Engineer: The site on ribonuclease VapC mixes acidic side chains with aromatic rings, prolines and leucine. How does a helical minibinder satisfy both charged and greasy surface?

Target: MIVPDVNLLLYAMNYDSDQHEAAWTWWESAQHGPERIGLAWSVITAYIRLTTSPVVMPRPLSVEQATADARSWTESPLTDMLVPGSEHLHVMERLLDEAGNGGELTSDAHLAALAMENAGTVFSTDHDFARFPSIRWVNPLDR

Starting binder: MLSEEEIKEIVKKAIEEVYEENLTEEEKSRLTEEDMENIEKLAELTLKRIHRYIEFYKDPGESFRQAIYMGFKYFIKKNQ

Predicted starting complex, target first:
Amino acid sequence: MIVPDVNLLLYAMNYDSDQHEAAWTWWESAQHGPERIGLAWSVITAYIRLTTSPVVMPRPLSVEQATADARSWTESPLTDMLVPGSEHLHVMERLLDEAGNGGELTSDAHLAALAMENAGTVFSTDHDFARFPSIRWVNPLDR
Amino acid sequence: MLSEEEIKEIVKKAIEEVYEENLTEEEKSRLTEEDMENIEKLAELTLKRIHRYIEFYKDPGESFRQAIYMGFKYFIKKNQ
């Protein structure tokens, strides 16, 4: 299972990014198997927030466009929407203990825990995921 | 701009072509009606995304057919 972080989706959907072509090509291919996509609602809400923000984006999307992008992912028959299990906070605590820190790593630990609970791999350009030795993490834009 | 009707027509034609040209009879026999509906949905979503970025990809037709082919392979294999 491919569990994408928001930064890859931001690159894929933003023509102005230097990494756009690589991220788009990867993301489009990933959506056609052979692995399923595991989407976190935290990633979807972050995508909508960031892409519609004029503070973050030089050319922000409308809410209509941002939700259309999200809908194209969540409605796919190859997508599973990930939900925390009964042990989710315990898994997060273990991951944060492995990293020896909380703070800015807390949202990364949440996504990593969702991936672990679903036998998934986190796909992200954020090297902070290397701080969780118990998870599988891939940067698909690295060669 | 493509209408919803045009999207459905392009999708149905492309699915039929990949199904007839790229699948073996054994592979065709493994597909359920539900699988075909899921492949149609996957193809519709793909075409809507590609249509947004058509000028950015020089060969959207081949990429689209390959996406349909990969969708078929997924559903053919899912019960093994």
């Amino acid at each position: 299972m491919i569990v994408p972080d928001v930064n890859l989706l931001l690159y894929a959907m933003n023509y102005d990014s230097d990494q756009h072509e690589a991220a788009w090509t990867w993301w489009e291919s990933a959506q056609h198997g052979p692995e399923r996509i595991g989407l976190a609602w935290s990633v979807i809400t972050a995508y909508i927030r960031l892409t519609t923000s004029p503070v973050v984006m030089p050319r922000p999307l409308s809410v209509e466009q941002a939700t259309a992008d999200a809908r194209s992912w969540t409605e796919s028959p190859l997508t599973d929407m990930l939900v925390p299990g009964s042990e989710h906070l315990h898994v997060m605590e273990r991951l944060l203990d492995e990293a020896g820190n909380g703070g800015e790593l807390t949202s990364d630990a949440h996504l990593a825990a969702l991936a672990m609970e679903n036998a998934g791999t986190v796909f992200s350009t954020d090297h902070d995921f290397a701080r969780f030795p118990s998870i599988r993490w891939v940067n698909p834009l690295d060669r | 701009m493509l209408s919803e009707e045009e999207i459905k027509e392009i999708v149905k034609k492309a699915i039929e072509e990949v199904y007839e040209e790229n699948l073996t009879e054994e592979e065709k026999s493994r597909l359920t009606e539900e699988d075909m509906e899921n492949i149609e949905k996957l193809a519709e979503l793909t075409l809507k995304r590609i249509h947004r970025y058509i000028e950015f990809y020089k060969d959207p037709g081949e990429s689209f057919r390959q996406a349909i082919y990969m969708g078929f392979k997924y559903f053919i294999k899912k019960n093994q």

Analyst: All structures and binding effects here are computed, not measured. Replacements are in the binder, the partners they touch are in the target, and each variant is compared with its parent, the best design so far.

Engineer: Take Lys41Thr, Arg49Val and Phe56Tyr. On helix 3, Lys41 pairs with target Glu75, while Arg49 pairs with Glu28 and hydrogen-bonds to Gln31 and Ser72. Loop residue Phe56 rests on Tyr15. Which way does predicted affinity move?

Analyst: Sharply downward, with no reliable binding arrangement. Neither threonine nor valine can form a salt bridge, a plausible cause.

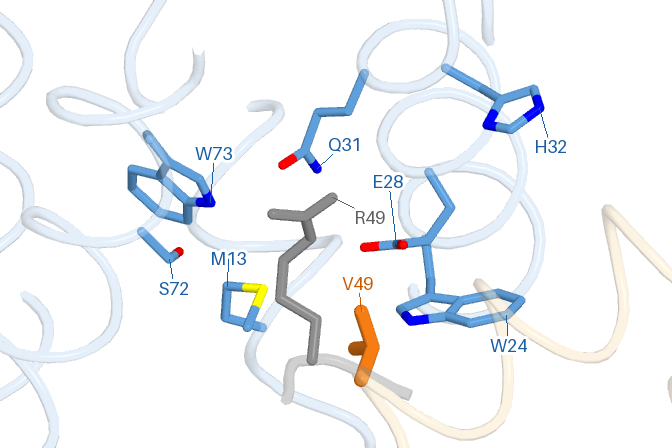
Arg49Val near target Glu28, Gln31 and Ser72, with the old side chain gray, the new one orange and target residues blue. In every panel, a dashed line is a polar contact in that particular model; a bond that most other predictions lack is treated as absent in the text.

Engineer: Leu42 lies against target His32 and Pro77, and loop residue Tyr53 against Tyr15, His20 and Trp24. How do Leu42Asp, Arg49Thr and Tyr53Met look?

Analyst: Very poor; predicted binding deteriorates and the placement is uncertain. Putting a charge against proline while removing arginine and an aromatic ring probably costs too much.

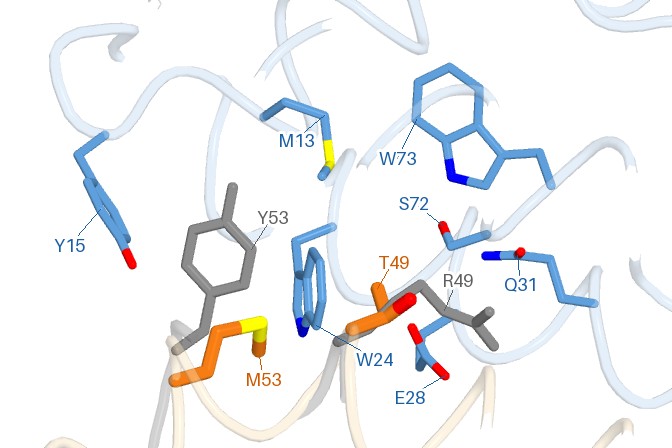
Tyr53Met and Arg49Thr, overlaid on the earlier pose, near target Tyr15, Trp24 and Glu28.

Engineer: I only have budget for improvements. Do Phe56Asn, Ala67Gly and Gly71Ser qualify? Phe56 covers target Tyr15; on helix 4, Ala67 meets His32 and Gly71 grazes it.

Analyst: They qualify; predicted binding rises greatly, making this the parent. Asn56 has no stable partner, and Gly67 and Ser71 only brush His32, so the contacts don't explain the gain.

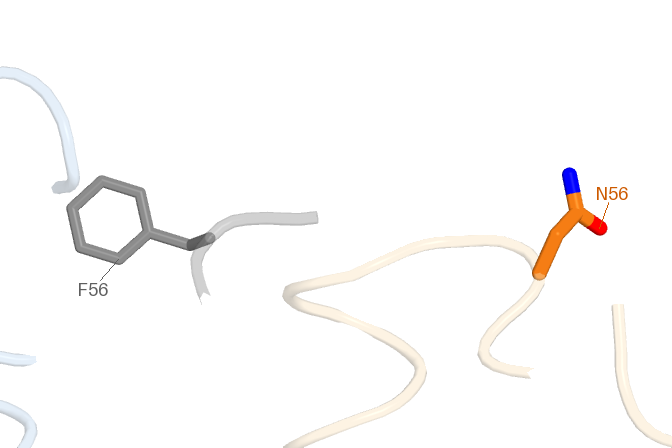
Phe56Asn, with the old binder overlaid on the new pose and no target residue near enough to draw.

Engineer: Where does affinity go with Leu42Ile, Arg49Leu and Arg52Lys? Leu42 now also touches target Leu78, Arg49 still holds Glu28, and Arg52, on helix 3, pairs with Asp69.

Analyst: Far downward in the prediction, without a dependable complex. Two replacements are conservative, so I suspect Leu49, which offers the acid no partner.

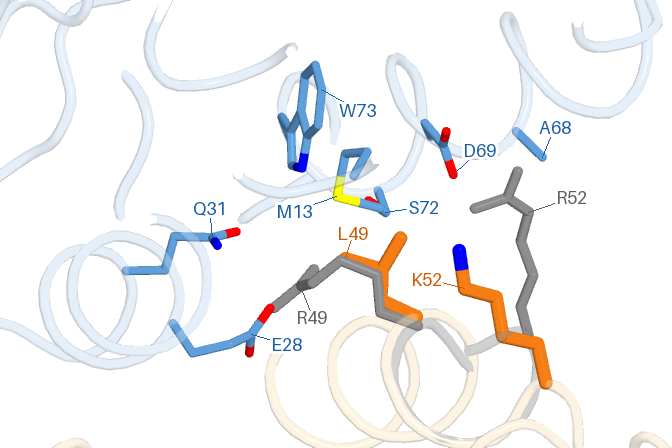
Arg49Leu and Arg52Lys, overlaid on the earlier pose, near target Glu28, Gln31 and Asp69.

Engineer: How about Lys41Arg, Leu42Ile, Leu45Tyr and Tyr74Trp? Lys41 and Leu42 sit by target Glu75 and Pro77, Leu45 against Glu75 and Ser76. Tyr74, on helix 4, covers Pro34 and Leu78 and hydrogen-bonds to Arg36.

Analyst: Very poor; modelled binding falls and no convincing fit emerges. Larger rings may crowd the interface, and tryptophan lacks tyrosine's hydroxyl.

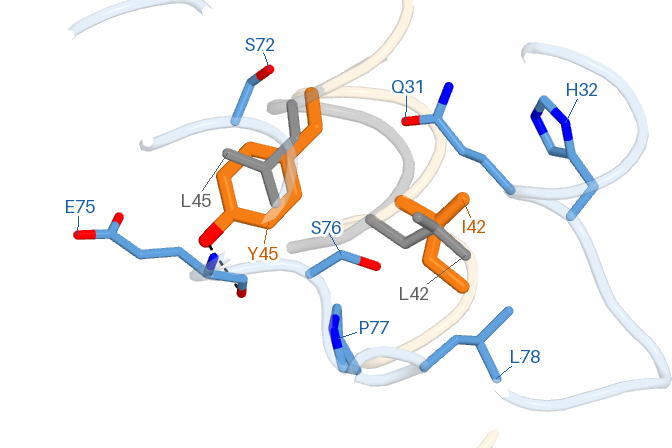
Leu42Ile and Leu45Tyr near target His32, Glu75, Ser76 and Pro77.

Engineer: Do Leu42Val, Leu45His, Arg49Asn and Arg52Thr earn a place? The leucines line the target's Glu75 to Leu78 stretch, and the arginines engage Glu28 and Asp69.

Analyst: They don't; expected binding drops steeply, leaving the placement unresolved. Short, neutral side chains probably cannot replace either salt bridge.

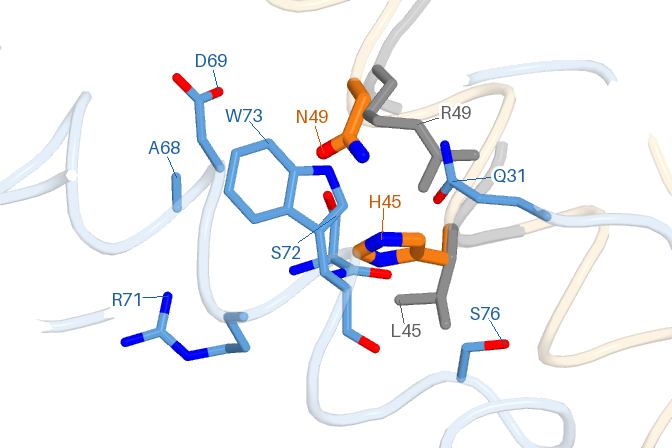
Arg49Asn and Leu45His, overlaid on the earlier pose, near target Gln31, Ser72 and Ser76.

Engineer: Which direction for Asn38Asp, Leu42Ile, His51Gly and Phe72Met? Asn38, on helix 3, touches target Pro77, and Leu42 touches His32, Pro77 and Leu78. His51 and Phe72 have no regular partner.

Analyst: Upward, by prediction, and this becomes the parent. Asp38 keeps Pro77, and Ile42 keeps Pro77 and Leu78. Both Ile42 and binder Met70 lack the former His32 contact, while Lys41 gains packing on Pro77, Leu45 on Ser72 and Arg49 on Glu28. Helix 3 may sit more snugly, though no single replacement can be credited.

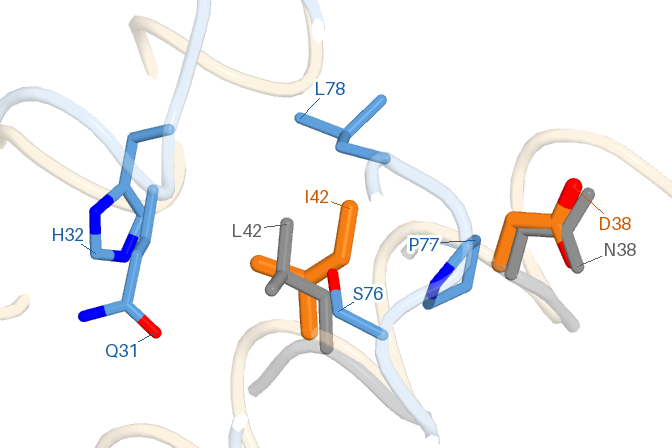
Leu42Ile and Asn38Asp near target His32, Pro77 and Leu78.

Engineer: How do Lys41Arg, Arg52Tyr and Gly67Tyr look? Lys41 meets target Glu75 and Pro77, Arg52 reaches Met13, Gln65 and Asp69, and Gly67 skims His32.

Analyst: Very poor; computed binding deteriorates. Arg41 keeps its salt bridge but loses Pro77, Tyr52 lies on Glu64, Gln65 and Ala68, and Tyr67 meets Glu28 and His32. The binder shifts, perhaps pushed by the added bulk, and its Thr46 loses a hydrogen bond to His32.

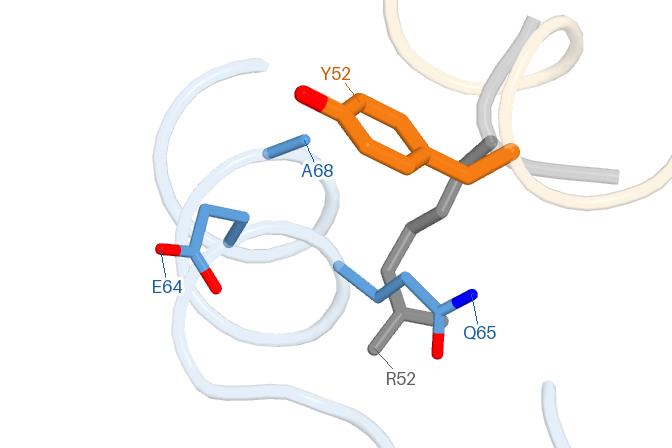
Arg52Tyr, with the old binder overlaid on the new pose, near target Glu64, Gln65 and Ala68.

Engineer: Are Asp38Asn, Lys41Glu and Ile50Ser worth the budget? Asp38 touches target Pro77, Lys41 pairs with Glu75, and Ile50 grazes Trp24.

Analyst: No; predicted binding plunges, with no trustworthy complex. Earlier parents had Asn38, so repulsion between Glu41 and target Glu75 is a likelier cause.

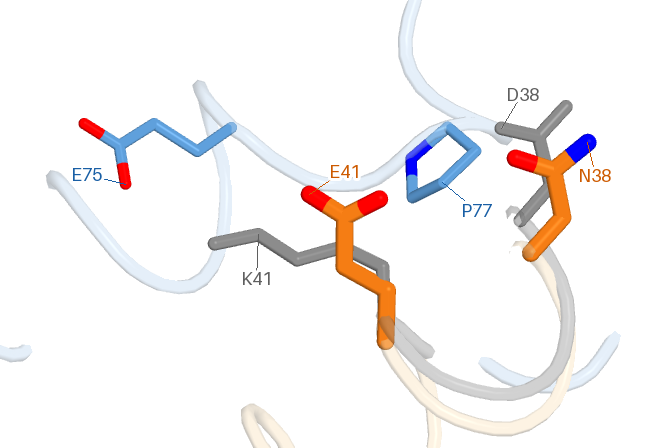
Lys41Glu and Asp38Asn near target Glu75 and Pro77.

Engineer: Where do Ile42Leu, Leu45Asp and Arg49Phe take affinity? Ile42 sits on target Pro77 and Leu78, Leu45 on Ser72, Glu75 and Ser76, and Arg49 bridges to Glu28.

Analyst: Far lower in the model, which finds no secure placement. Asp45 would put acid beside acid, and Phe49 cannot balance Glu28.

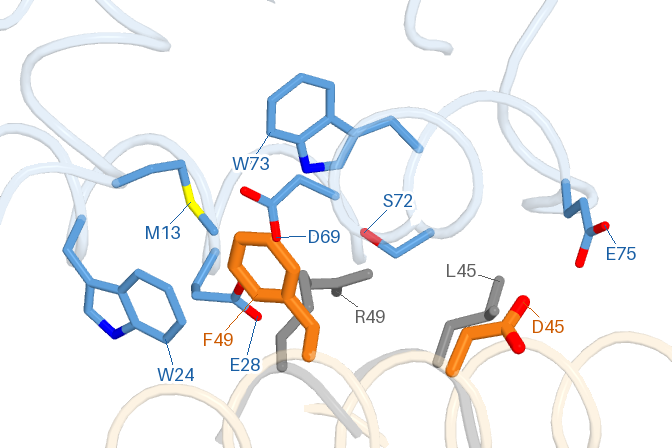
Arg49Phe and Leu45Asp, overlaid on the earlier pose, near target Glu28, Ser72 and Glu75.

Engineer: How promising are Leu45Phe, Arg49Lys, Tyr53Phe and Phe75Asn? Leu45 and Arg49 both touch target Ser72, Tyr53 now hydrogen-bonds to His20, and Phe75, on helix 4, covers Leu78.

Analyst: Not at all; predicted binding is much weaker and the arrangement doubtful. Phe53 lacks the hydroxyl, and Asn75 is a poor partner for leucine, so either could contribute.

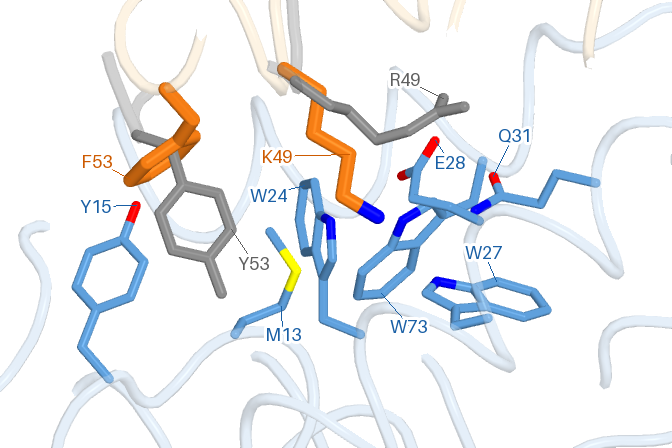
Arg49Lys and Tyr53Phe, overlaid on the earlier pose, near target Tyr15, Trp24 and Glu28.

Engineer: Do Arg49Trp, Arg52Ile and Tyr53His make the cut? The arginines hold target Glu28 and Asp69, and Tyr53 lies among Tyr15, His20 and Trp24.

Analyst: They don't; modelled binding goes far down. Trp49 settles against Met13, Trp24, Asp69 and Trp73, Ile52 just brushes Ala68, and His53 touches Trp24 and hydrogen-bonds to Asp69. The new packing apparently cannot repay the lost salt bridges.

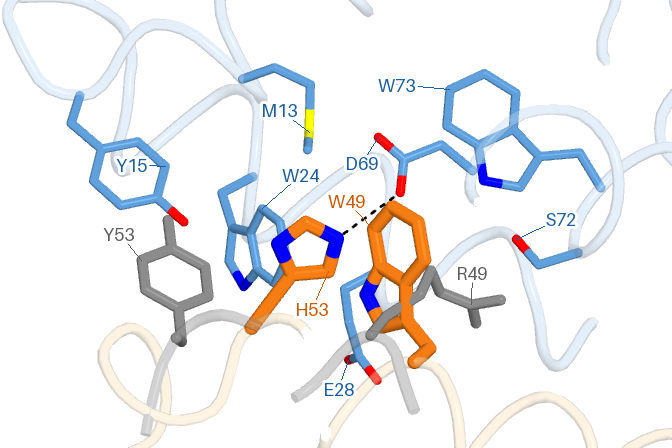
Arg49Trp and Tyr53His near target Met13, Trp24, Asp69 and Trp73.

Engineer: With Arg49Tyr, Arg52Ala and Tyr53Met, at those same contacts, which way does affinity move?

Analyst: Steeply downward by prediction, with no credible fit. The acids again lose their arginines, and methionine probably covers the target's rings less well.

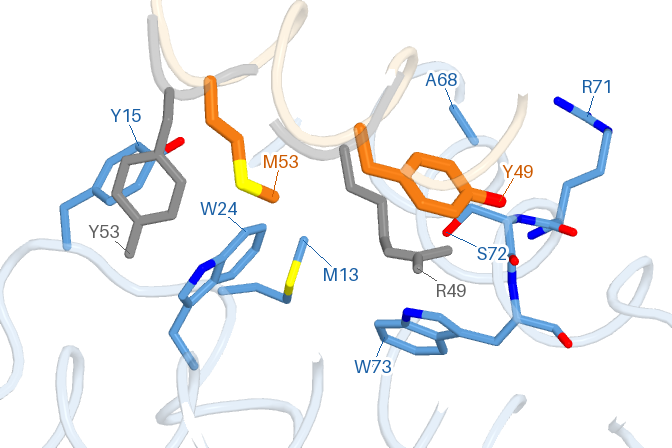
Arg49Tyr and Tyr53Met, overlaid on the earlier pose, near target Tyr15, Trp24 and Ser72.

Engineer: How do Lys41Ser, Arg49Tyr, Arg52Asn and Phe75His look? The old residues face target Glu75, Glu28, Asp69 and Leu78, respectively.

Analyst: Very poor; expected binding deteriorates and the complex is ill-defined. Hydrogen-bonding groups seem no substitute for positive charge here.

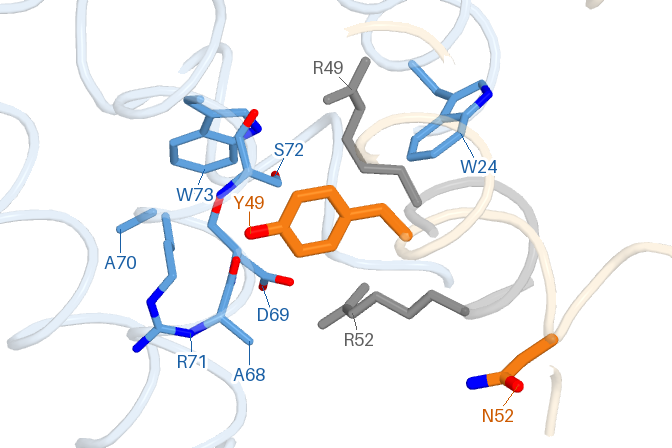
Arg49Tyr and Arg52Asn, overlaid on the earlier pose, near target Trp24, Asp69 and Ser72.

Engineer: Would Lys48Glu on helix 3, with Phe64Leu and Gln66Lys on helix 4, justify the spending? None of the old residues consistently touches the target.

Analyst: Yes; predicted binding goes up, giving a new parent. The new residues stay off the target too. Arg49 trades Ser72 for Trp24 while keeping its salt bridge, and Tyr53 gains a hydrogen bond to Asp69. Any effect is presumably indirect.

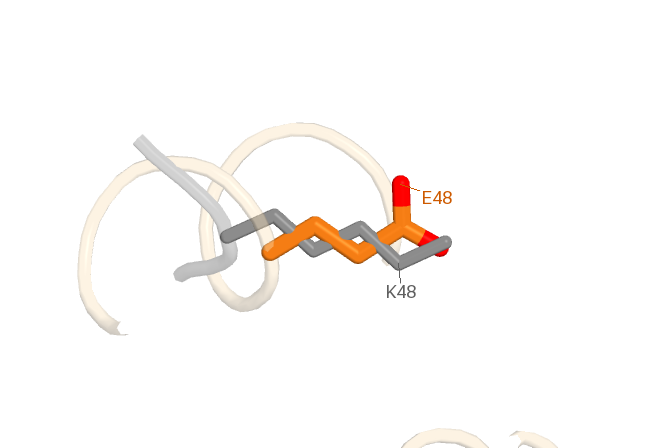
Lys48Glu, with no target residue near enough to draw.

Engineer: Which direction for Asp38Val, Leu45Thr, Arg52Trp and Asn56Asp? Asp38 touches target Pro77, Leu45 spans Ser72 to Ser76, Arg52 pairs with Asp69, and Asn56 now rests on Tyr15 and Trp24.

Analyst: Strongly downward in the calculation, without a settled position. Removing a cation and adding an anion probably suits this acidic site badly.

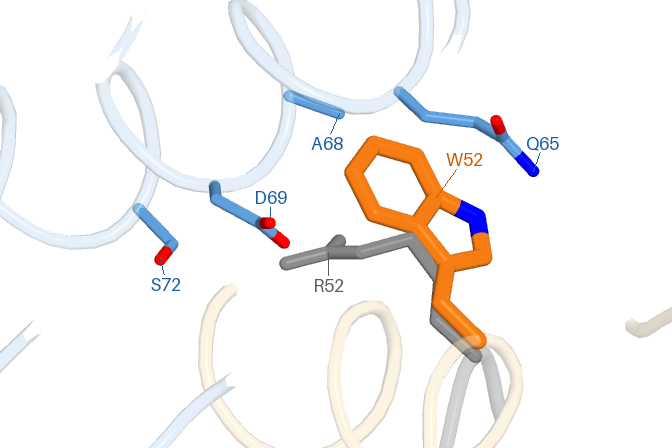
Arg52Trp, overlaid on the earlier pose, near target Gln65, Ala68 and Asp69.

Engineer: What is the outlook for Leu45Val, Arg49Phe and Glu55Gln? Leu45 keeps those contacts, Arg49 meets target Trp24, Glu28 and Gln31, and loop residue Glu55 has no lasting partner.

Analyst: Poor; predicted binding falls heavily and the placement is unreliable. Phenylalanine might stack on Trp24 but cannot satisfy the polar partners, and valine has less reach.

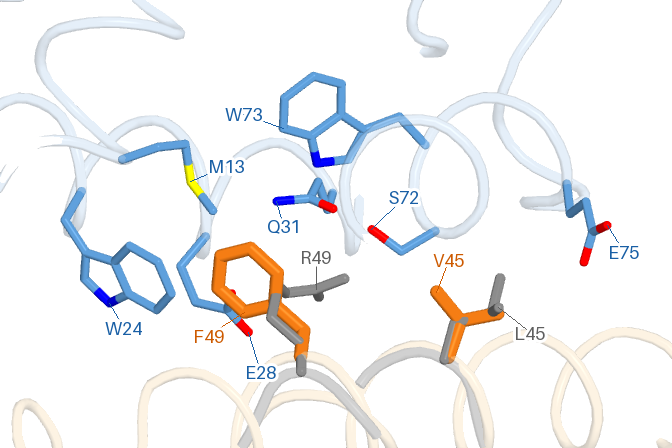
Arg49Phe and Leu45Val, overlaid on the earlier pose, near target Trp24, Glu28 and Glu75.

Engineer: Do Lys41Glu, Arg49Lys and Tyr53Phe qualify? Lys41 pairs with target Glu75 and Arg49 with Glu28, while Tyr53 touches Met13 and Trp24 and hydrogen-bonds to Asp69.

Analyst: They don't; computed binding drops sharply, with no clear bound arrangement. Likely repulsion at Glu75 and the missing hydroxyl prevent a verdict on Lys49 alone.

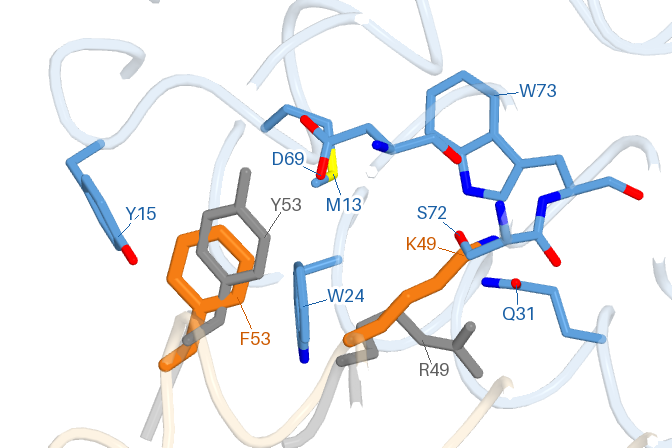
Arg49Lys and Tyr53Phe, overlaid on the earlier pose, near target Trp24, Gln31 and Asp69.

Engineer: Which design comes out best overall?

Analyst: The parent that gained Lys48Glu, Phe64Leu and Gln66Lys. It is predicted to bind far better than the start, through a confidently modelled interface.

Final binder: MLSEEEIKEIVKKAIEEVYEENLTEEEKSRLTEEDMEDIEKIAELTLERIGRYIENYKDPGESLRKGIYMSMKYFIKKNQ

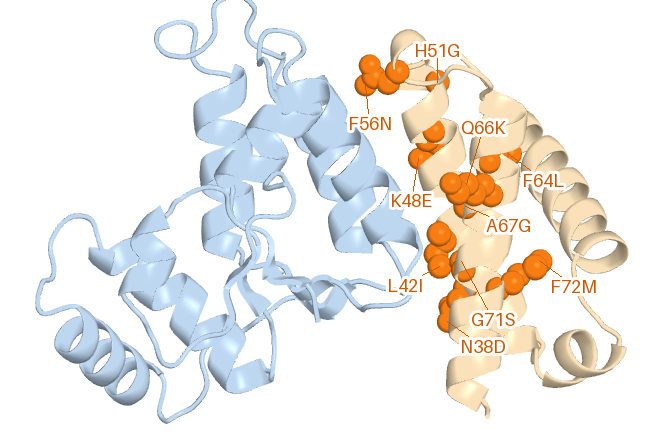
The final complex, with the target pale blue, the binder pale orange and side chains that differ from the start as orange spheres.

Engineer: So what does this target want?

Analyst: The predictions favor positive side chains on helix 3: Lys41 for target Glu75, Arg49 for Glu28 and Gln31, and Arg52 for Asp69. Between them, aliphatic Ile42 and Leu45 cover the target's Glu75 to Leu78 stretch, and Thr46 hydrogen-bonds to His32. In the binder's loop, Tyr53 and Tyr57 lay rings on Trp24 and hydrogen-bond to Asp69 and Glu28, respectively. On helix 4, Met70 and a small Ser71 meet His32, while aromatic Tyr74 and Phe75 cover Leu78.

The predictions disfavor acids at binder positions 41, 42 and 45, bulk at 45 or 67, and replacing either arginine or Tyr53. Replacements always come in groups, so these individual preferences are inferences. The predicted gains come from changing the rim and residues off the interface, with conservative change at 42, while the salt bridges stay intact.